# A nanobody against an archaeal HxlR-like helix-turn-helix protein

A lysine projects from a helix of the target, an archaeal HxlR-like helix-turn-helix protein, and the starting nanobody gathered aromatic side chains around it. Structures and binding outcomes alike were computed rather than measured, and may be mistaken.

Target sequence: MNNPSSCAAQDALSLVSKKWLLLALNSIAVYGTSRYNQLLERLSPISPKGLADVLKLMEDNGLIYKSRNKDSVGYAITSKGSDLDKAALPLLKWSRPFCKDEECSLAVEIDGQLSKSHISK

Starting nanobody sequence: QVQLQESGGGLVQPGGSLRLSCAASGSIYIPDWMGWYRQVPGKERELVATISSAGKEDFADSARGRFTISRGNAKNTVYLQMNNLKPEDTAVYYCWSLTDEEGIEETWGQGTQVTVSS

Predicted complex (target, then binder):
Amino acid sequence: MNNPSSCAAQDALSLVSKKWLLLALNSIAVYGTSRYNQLLERLSPISPKGLADVLKLMEDNGLIYKSRNKDSVGYAITSKGSDLDKAALPLLKWSRPFCKDEECSLAVEIDGQLSKSHISK
Amino acid sequence: QVQLQESGGGLVQPGGSLRLSCAASGSIYIPDWMGWYRQVPGKERELVATISSAGKEDFADSARGRFTISRGNAKNTVYLQMNNLKPEDTAVYYCWSLTDEEGIEETWGQGTQVTVSS
């Protein structure tokens, strides 16, 4: 097995480098418990398999879990996932000016939460 | 455990047609998505087409307009009709299914060879 203490930061950073991971995590953080097909629509143009891969990776790493409560069925964020999402918010905010018009649907939904940029930089 | 059984591959001349089929078995759940990926030696698998249980379709650009995808609701079967085949379509075609009932479960078929050559 890997030595967690010697590779822990590298393992964590490899997670955030996975395409779509931070955007999918943020979508769950912003909209709450989300079903697979809801995420697939929000994260267009992600493929069905691409989303499945990212959700599996996030679940395996304790960032999300599958909730089956009758009031909140779907993928829900964990405290570890919420901590990561909050740590990534400045990066997500920084990335918004690169959004083009037909790509802005993702940026608009993220911006709804990221518009808390009143905080001084 | 879901098992996928593929059929319909083979050798065809350019401009020809093939119909691939794939039946899913071994699970009580209807797969949320089924479809086809393909792989040329030395390259990664790439999307061809997928279809959801509700009939929503997703196509690679190279397949759009020439290929159609459908599902048979009686046997959890997915079909890929490939028309106007080109040498560039030569690949191993893999059936793929996704179910998200107790967590995400992906299943791949063993692949069927499609060869487009004169």
């Amino acid at each position: 097995m890997n030595n967690p203490s010697s590779c822990a930061a590298q393992d964590a950073l490899s997670l955030v480098s996975k395409k779509w991971l931070l955007l999918a995590l943020n979508s769950i953080a912003v909209y709450g418990t989300s079903r697979y097909n809801q995420l697939l629509e929000r994260l267009s143009p992600i493929s069905p398999k691409g989303l499945a891969d990212v959700l599996k990776l996030m679940e395996d790493n304790g960032l999300i879990y599958k909730s089956r409560n009758k009031d909140s069925v779907g993928y829900a964020i964990t405290s570890k996932g919420s901590d990561l999402d909050k740590a990534a918010l400045p990066l997500l905010k920084w990335s918004r000016p690169f959004c083009k018009d037909e790509e802005c649907s993702l940026a608009v939904e993220i911006d709804g939460q990221l518009s808390k940029s009143h905080i001084s930089k | 455990q879901v098992q996928l059984q593929e059929s319909g591959g083979g050798l065809v001349q350019p401009g020809g047609s093939l119909r691939l089929s794939c039946a899913a078995s071994g699970s009580i759940y209807i797969p949320d998505w089924m479809g086809w990926y393909r792989q040329v030696p030395g390259k990664e698998r790439e999307l061809v087409a997928t279809i959801s249980s509700a009939g929503k379709e997703d196509f690679a650009d190279s397949a759009r307009g020439r290929f159609t995808i459908s599902r048979g609701n009686a046997k959890n079967t997915v079909y890929l009709q490939m028309n106007n085949l080109k040498p560039e379509d030569t690949a191993v075609y893999y059936c793929w299914s996704l179910t998200d009932e107790e967590g995400i479960e992906e299943t791949w078929g063993q692949g069927t060879q499609v060869t487009v050559s004169s």

Numbering is sequential along each chain and follows no antibody scheme. The lysine, target Lys49, lay against binder Tyr37, Trp96 and Trp108. Nearby, the target's helices presented Tyr36, Leu40, Pro48, Ala52 and Asp53, while its strands presented Lys66, Arg68 and Tyr75 to the binder's CDR3 loop. Each trial changed one binder residue in the baseline, the best design up to that point.

## The helical surface around target Tyr36

In trial 1, Trp33Met was predicted to leave the nanobody a poorer binder than the baseline. In CDR1, Trp33 had packed against target Tyr36, Leu40 and Pro48, whereas the variant could not be placed reliably. Methionine is nonpolar too, but probably too slender and flexible to replace the flat indole. The baseline stood.

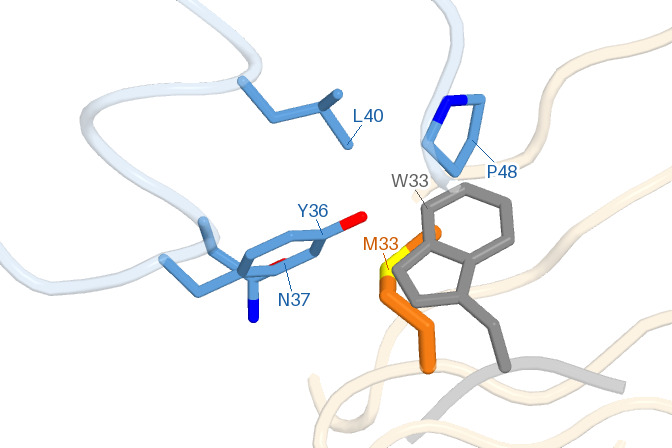
Trp33Met beside target Tyr36, Asn37, Leu40 and Pro48, with the old side chain gray, the new one orange and target residues blue. Only one of the repeated predictions is pictured each time, with dashes for its possible hydrogen bonds; some don't hold up in repeat predictions, and the text doesn't count them.

The Leu98Gln variant of trial 2 underperformed the baseline in predicted binding and was dropped. Leu98, in CDR3, had rested on target Tyr36 and Ala52; with glutamine, the complex had no dependable geometry. An amide presumably paid a price for shedding water against this largely nonpolar surface.

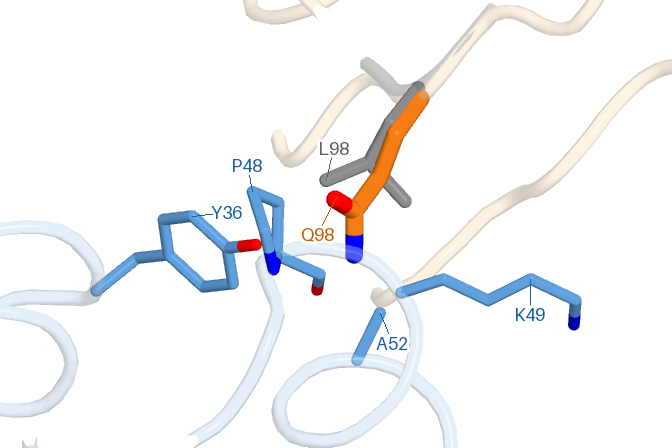
Leu98Gln, laid onto the earlier design's pose, with target Tyr36, Pro48, Lys49 and Ala52.

Trial 3 introduced Ile104Arg, and the computed consequence for complex formation was a loss. Ile104 of CDR3 had nestled against target Ala52, Leu55 and Tyr75. The variant's placement was uncertain, but a long, charged side chain seemed ill suited to that hydrophobic spot. Isoleucine was retained.

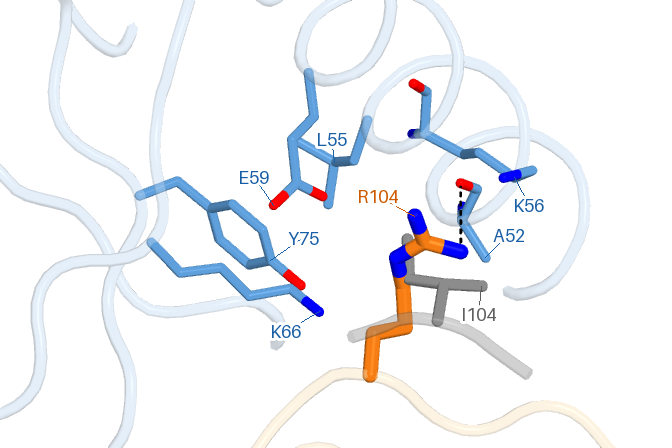
Ile104Arg with target Ala52, Leu55, Lys56, Glu59, Lys66 and Tyr75.

Trp33Leu, in trial 4, weakened predicted binding and was discarded. No trustworthy arrangement replaced the tryptophan's contacts with target Tyr36, Leu40 and Pro48. Together with the methionine result, this suggested that hydrophobicity alone was insufficient and that the breadth of the ring mattered.

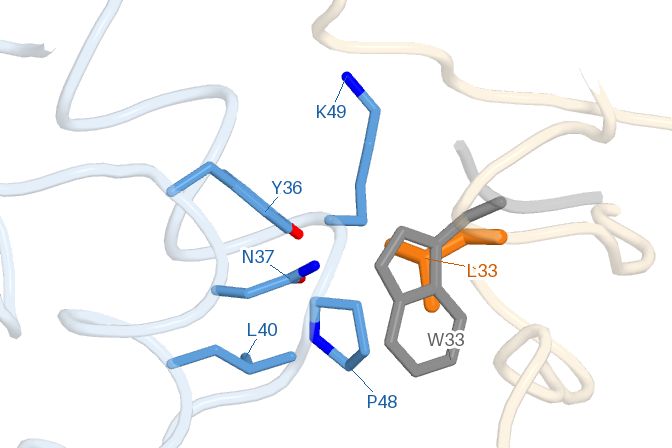
Trp33Leu with target Tyr36, Asn37, Leu40, Pro48 and Lys49.

## The rim near target Pro48 and the CDR3 loop

In trial 5, Thr50Ala seemed to leave modelled affinity intact. Thr50, in CDR2, had only grazed target Pro48, and alanine made no consistent contact. Binder Leu98 also lost its contact with target Ala52, at no evident cost. The threonine apparently contributed little, and the baseline was unchanged.

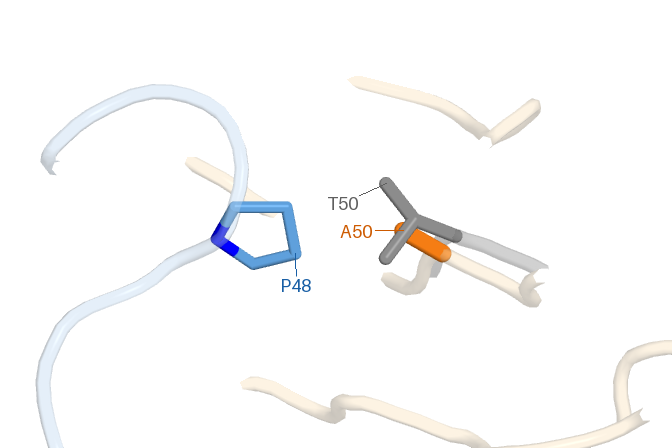
Thr50Ala beside target Pro48.

The Gly103Ala variant of trial 6 was predicted to perform on par with the baseline. Glycine and alanine alike merely brushed target Arg68. This part of CDR3 appeared to have room for a methyl group but nothing to gain from it, so glycine stayed.

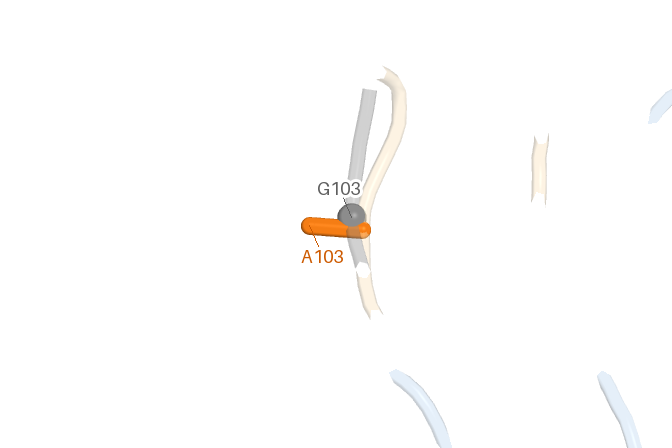
Gly103Ala, with no target residue close enough to be drawn.

In trial 7, Ile104Asn was expected to make a poorer binder and was not adopted. The packing of isoleucine on target Ala52, Leu55 and Tyr75 gave way to an ill-defined complex. Asparagine is short and neutral, so the trouble it shared with arginine was probably polarity.

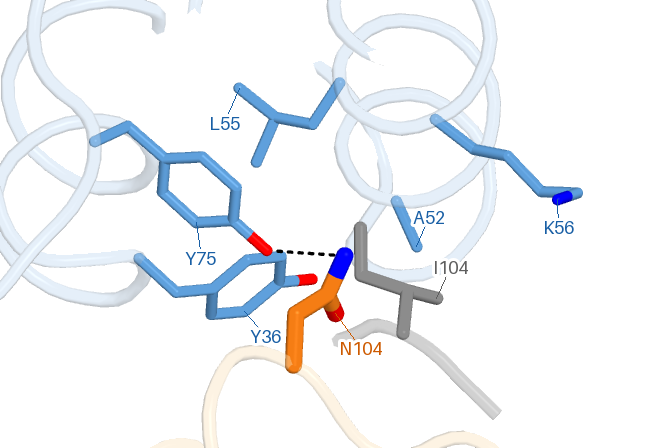
Ile104Asn with target Tyr36, Ala52, Leu55, Lys56 and Tyr75.

## Target Lys49, Asp53 and Arg68

The Glu106Gln variant of trial 8 outperformed the baseline in predicted binding and replaced it. In CDR3, Glu106 had formed a salt bridge with target Lys49 but sat close to the like charge of Asp53. Glutamine instead hydrogen-bonded to Asp53 and packed on Ala52. Exchanging an acid for an amide plausibly turned repulsion into attraction, outweighing the lost salt bridge. Elsewhere, binder Leu98 lost contact with target Ala52, and binder Asp100 gave up its salt bridge to Lys66 and hydrogen bond to Tyr75.

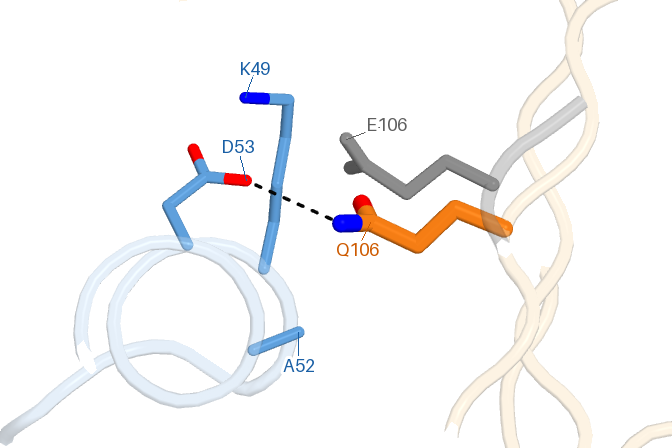
Glu106Gln with target Lys49, Ala52 and Asp53.

Trial 9 made Gln106Arg, with a large computed loss in binding. Glutamine had engaged target Ala52 and Asp53, but the arginine variant could not be docked with any certainty. Although arginine might have paired with Asp53, it may have been too long, or repelled by target Lys49. A site flanked by both charges seemed best served by the neutral glutamine, which was kept.

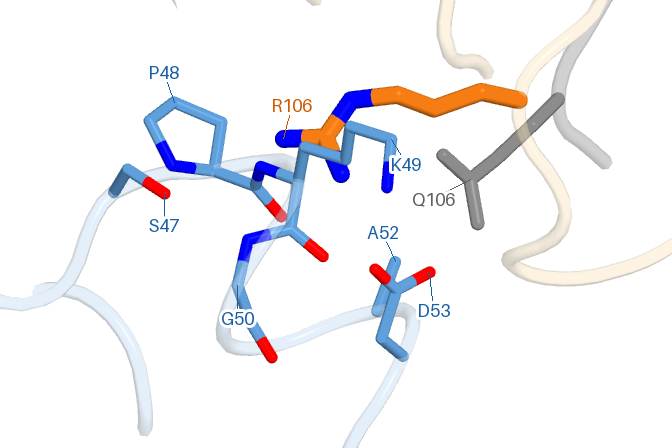
Gln106Arg, laid onto the earlier design's pose, with target residues including Lys49, Ala52 and Asp53.

Glu102Ala, in trial 10, weakened predicted binding and was set aside. In this baseline, Glu102 of CDR3 only skimmed target Arg68 and Val73, which hardly explained why the variant lacked a well-defined position. The glutamate had formed a salt bridge with Arg68 in the starting model, so attraction to that residue may still have mattered.

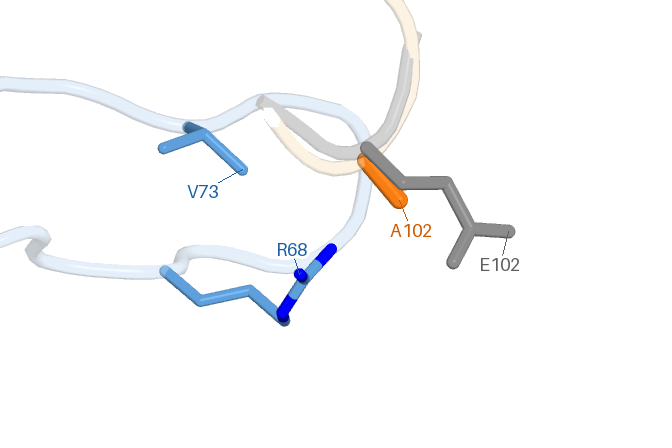
Glu102Ala, laid onto the earlier design's pose, with target Arg68 and Val73.

## CDR3 against target Tyr36 and Tyr75

In trial 11, Ile104Val appeared to enhance modelled affinity and was carried forward. Isoleucine by then lay against target Tyr36 and Ala52; valine kept that packing and added a backbone hydrogen bond to Tyr75. Unlike arginine and asparagine, valine preserved the branched, nonpolar character, and its smaller size may have let the main chain approach more closely.

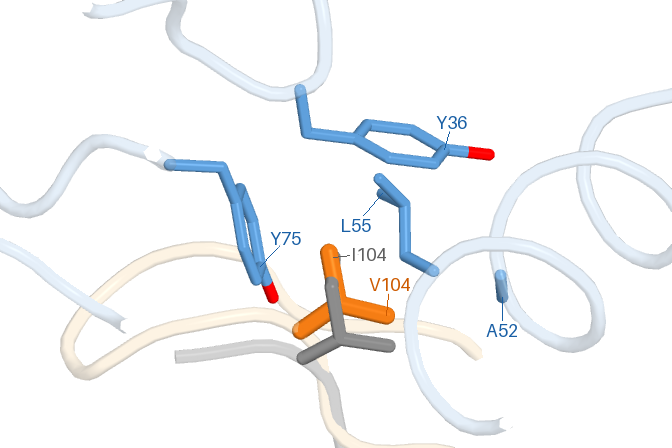
Ile104Val with target Tyr36, Ala52, Leu55 and Tyr75.

The Asp100Ser variant of trial 12 was predicted to perform better than the baseline and took its place. Both residues packed on target Tyr36, so the contacts did not account for the gain. With its earlier salt bridge gone, the aspartate may have been an unpaired charge, costlier to hold against an aromatic ring than a small hydroxyl.

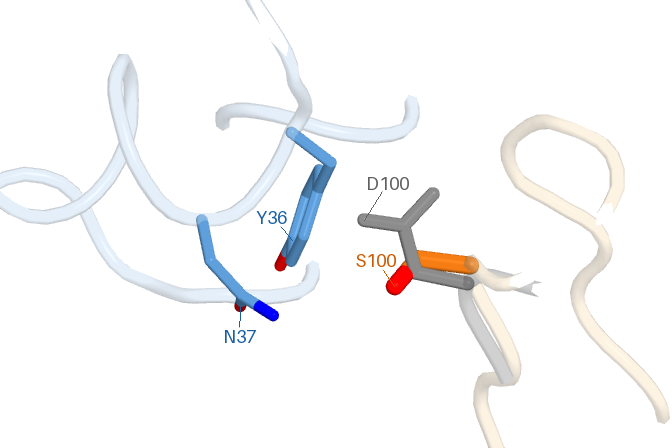
Asp100Ser with target Tyr36 and Asn37.

In trial 13, Leu98Phe was predicted to make a far poorer binder, and leucine remained. Leu98 had packed on target Tyr36, whereas no credible complex emerged with phenylalanine. The rigid ring was probably too bulky for the space, despite being nonpolar.

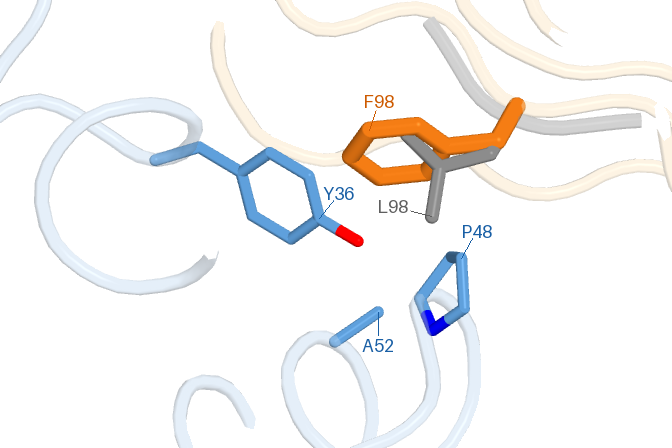
Leu98Phe with target Tyr36, Pro48 and Ala52.

## The target's strands, Asn37 and Tyr36

The Gly103Leu variant of trial 14 fell far short of the baseline in predicted binding and was dropped. Glycine had lightly touched target Lys66, Val73 and Tyr75, while leucine packed on Lys66. That firmer contact did not explain the loss. Since alanine had been tolerated in an earlier baseline, the larger side chain may have displaced the loop.

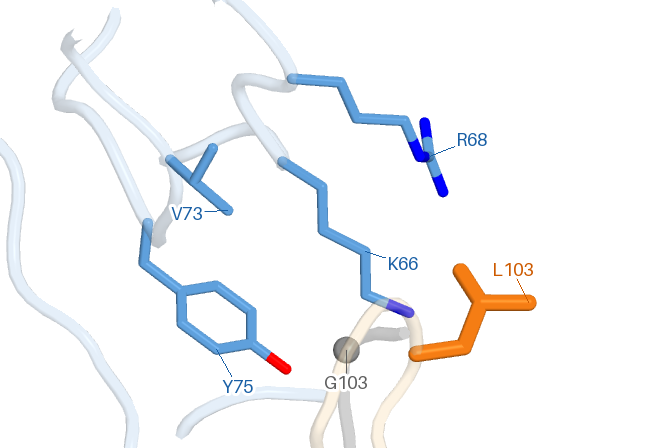
Gly103Leu with target Lys66, Arg68, Val73 and Tyr75.

Trial 15 introduced Asp32Ala, and the computed result was a large loss. Asp32, in CDR1, had hydrogen-bonded to target Asn37, whereas alanine made no lasting contact. A carboxylate is a good acceptor for an asparagine amide, and this bond may have helped to anchor CDR1. Aspartate was kept.

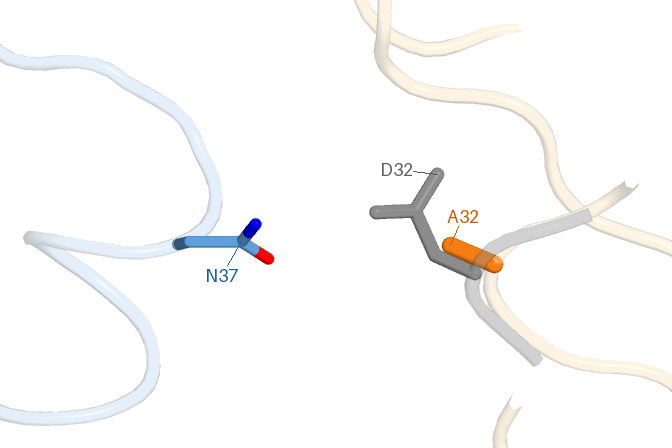
Asp32Ala beside target Asn37.

Leu98Val, in trial 16, left predicted binding about as it was, so the baseline stood. Valine packed on target Tyr36 just as leucine had. Alongside the glutamine and phenylalanine results, this pointed to a preference for an aliphatic side chain of modest size.

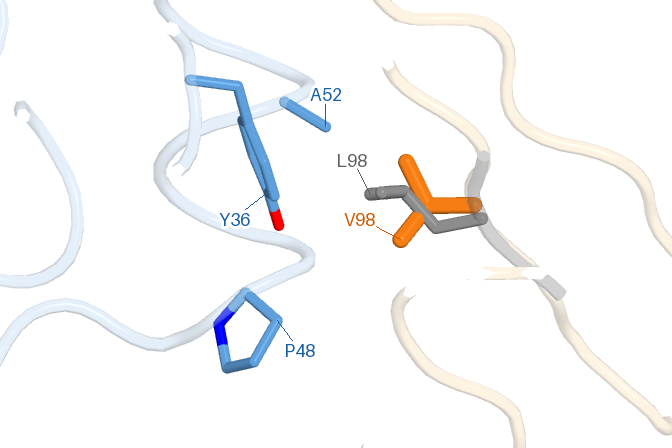
Leu98Val with target Tyr36, Pro48 and Ala52.

## The complex as a whole

The best design carried Asp100Ser + Ile104Val + Glu106Gln, all in CDR3. It was predicted to bind far better than the starting nanobody, although its interface was modelled with only moderate confidence.

Final nanobody sequence: QVQLQESGGGLVQPGGSLRLSCAASGSIYIPDWMGWYRQVPGKERELVATISSAGKEDFADSARGRFTISRGNAKNTVYLQMNNLKPEDTAVYYCWSLTSEEGVEQTWGQGTQVTVSS

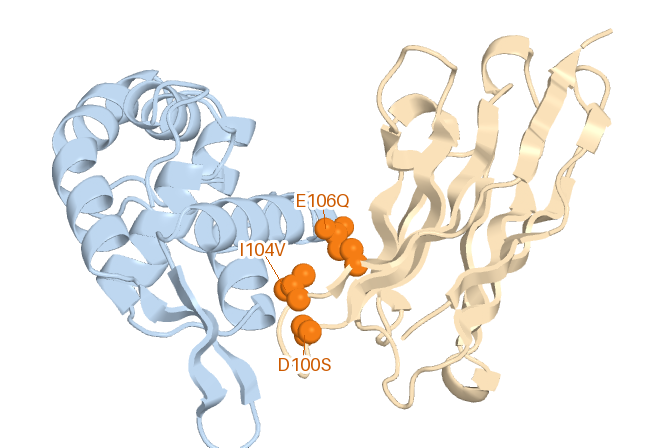
The whole final complex, with the target pale blue, the binder pale orange and side chains that differ from the start as orange spheres.

## What this target asks of a binder

The predictions favored closely fitted nonpolar side chains over the target's helices. Binder position 33 did best with tryptophan, which finally rested on Leu40 and Pro48. Position 98 accepted leucine or valine against Tyr36, and position 104 preferred valine, which packed on Tyr36, Ala52 and Tyr75 and formed a backbone hydrogen bond to Tyr75. Binder Tyr37, Trp96 and Trp108 still flanked target Lys49, but were never varied.

Among polar positions, the predictions favored aspartate at binder position 32 for target Asn37, and glutamate at 102, which formed a salt bridge with Arg68 in the final model. Neutral residues did better than acids at 100, with serine against Tyr36, and at 106, with glutamine bonding to Asp53. Position 103 tolerated glycine or alanine, and position 50 was indifferent to threonine or alanine.

The computed results argued against smaller aliphatic residues at 33, polar ones at 98 or 104, bulky ones at 98 or 103, and trimming either acid at 32 or 102 to alanine. They also disfavored either charge at 106, where target Lys49 and Asp53 lay close together.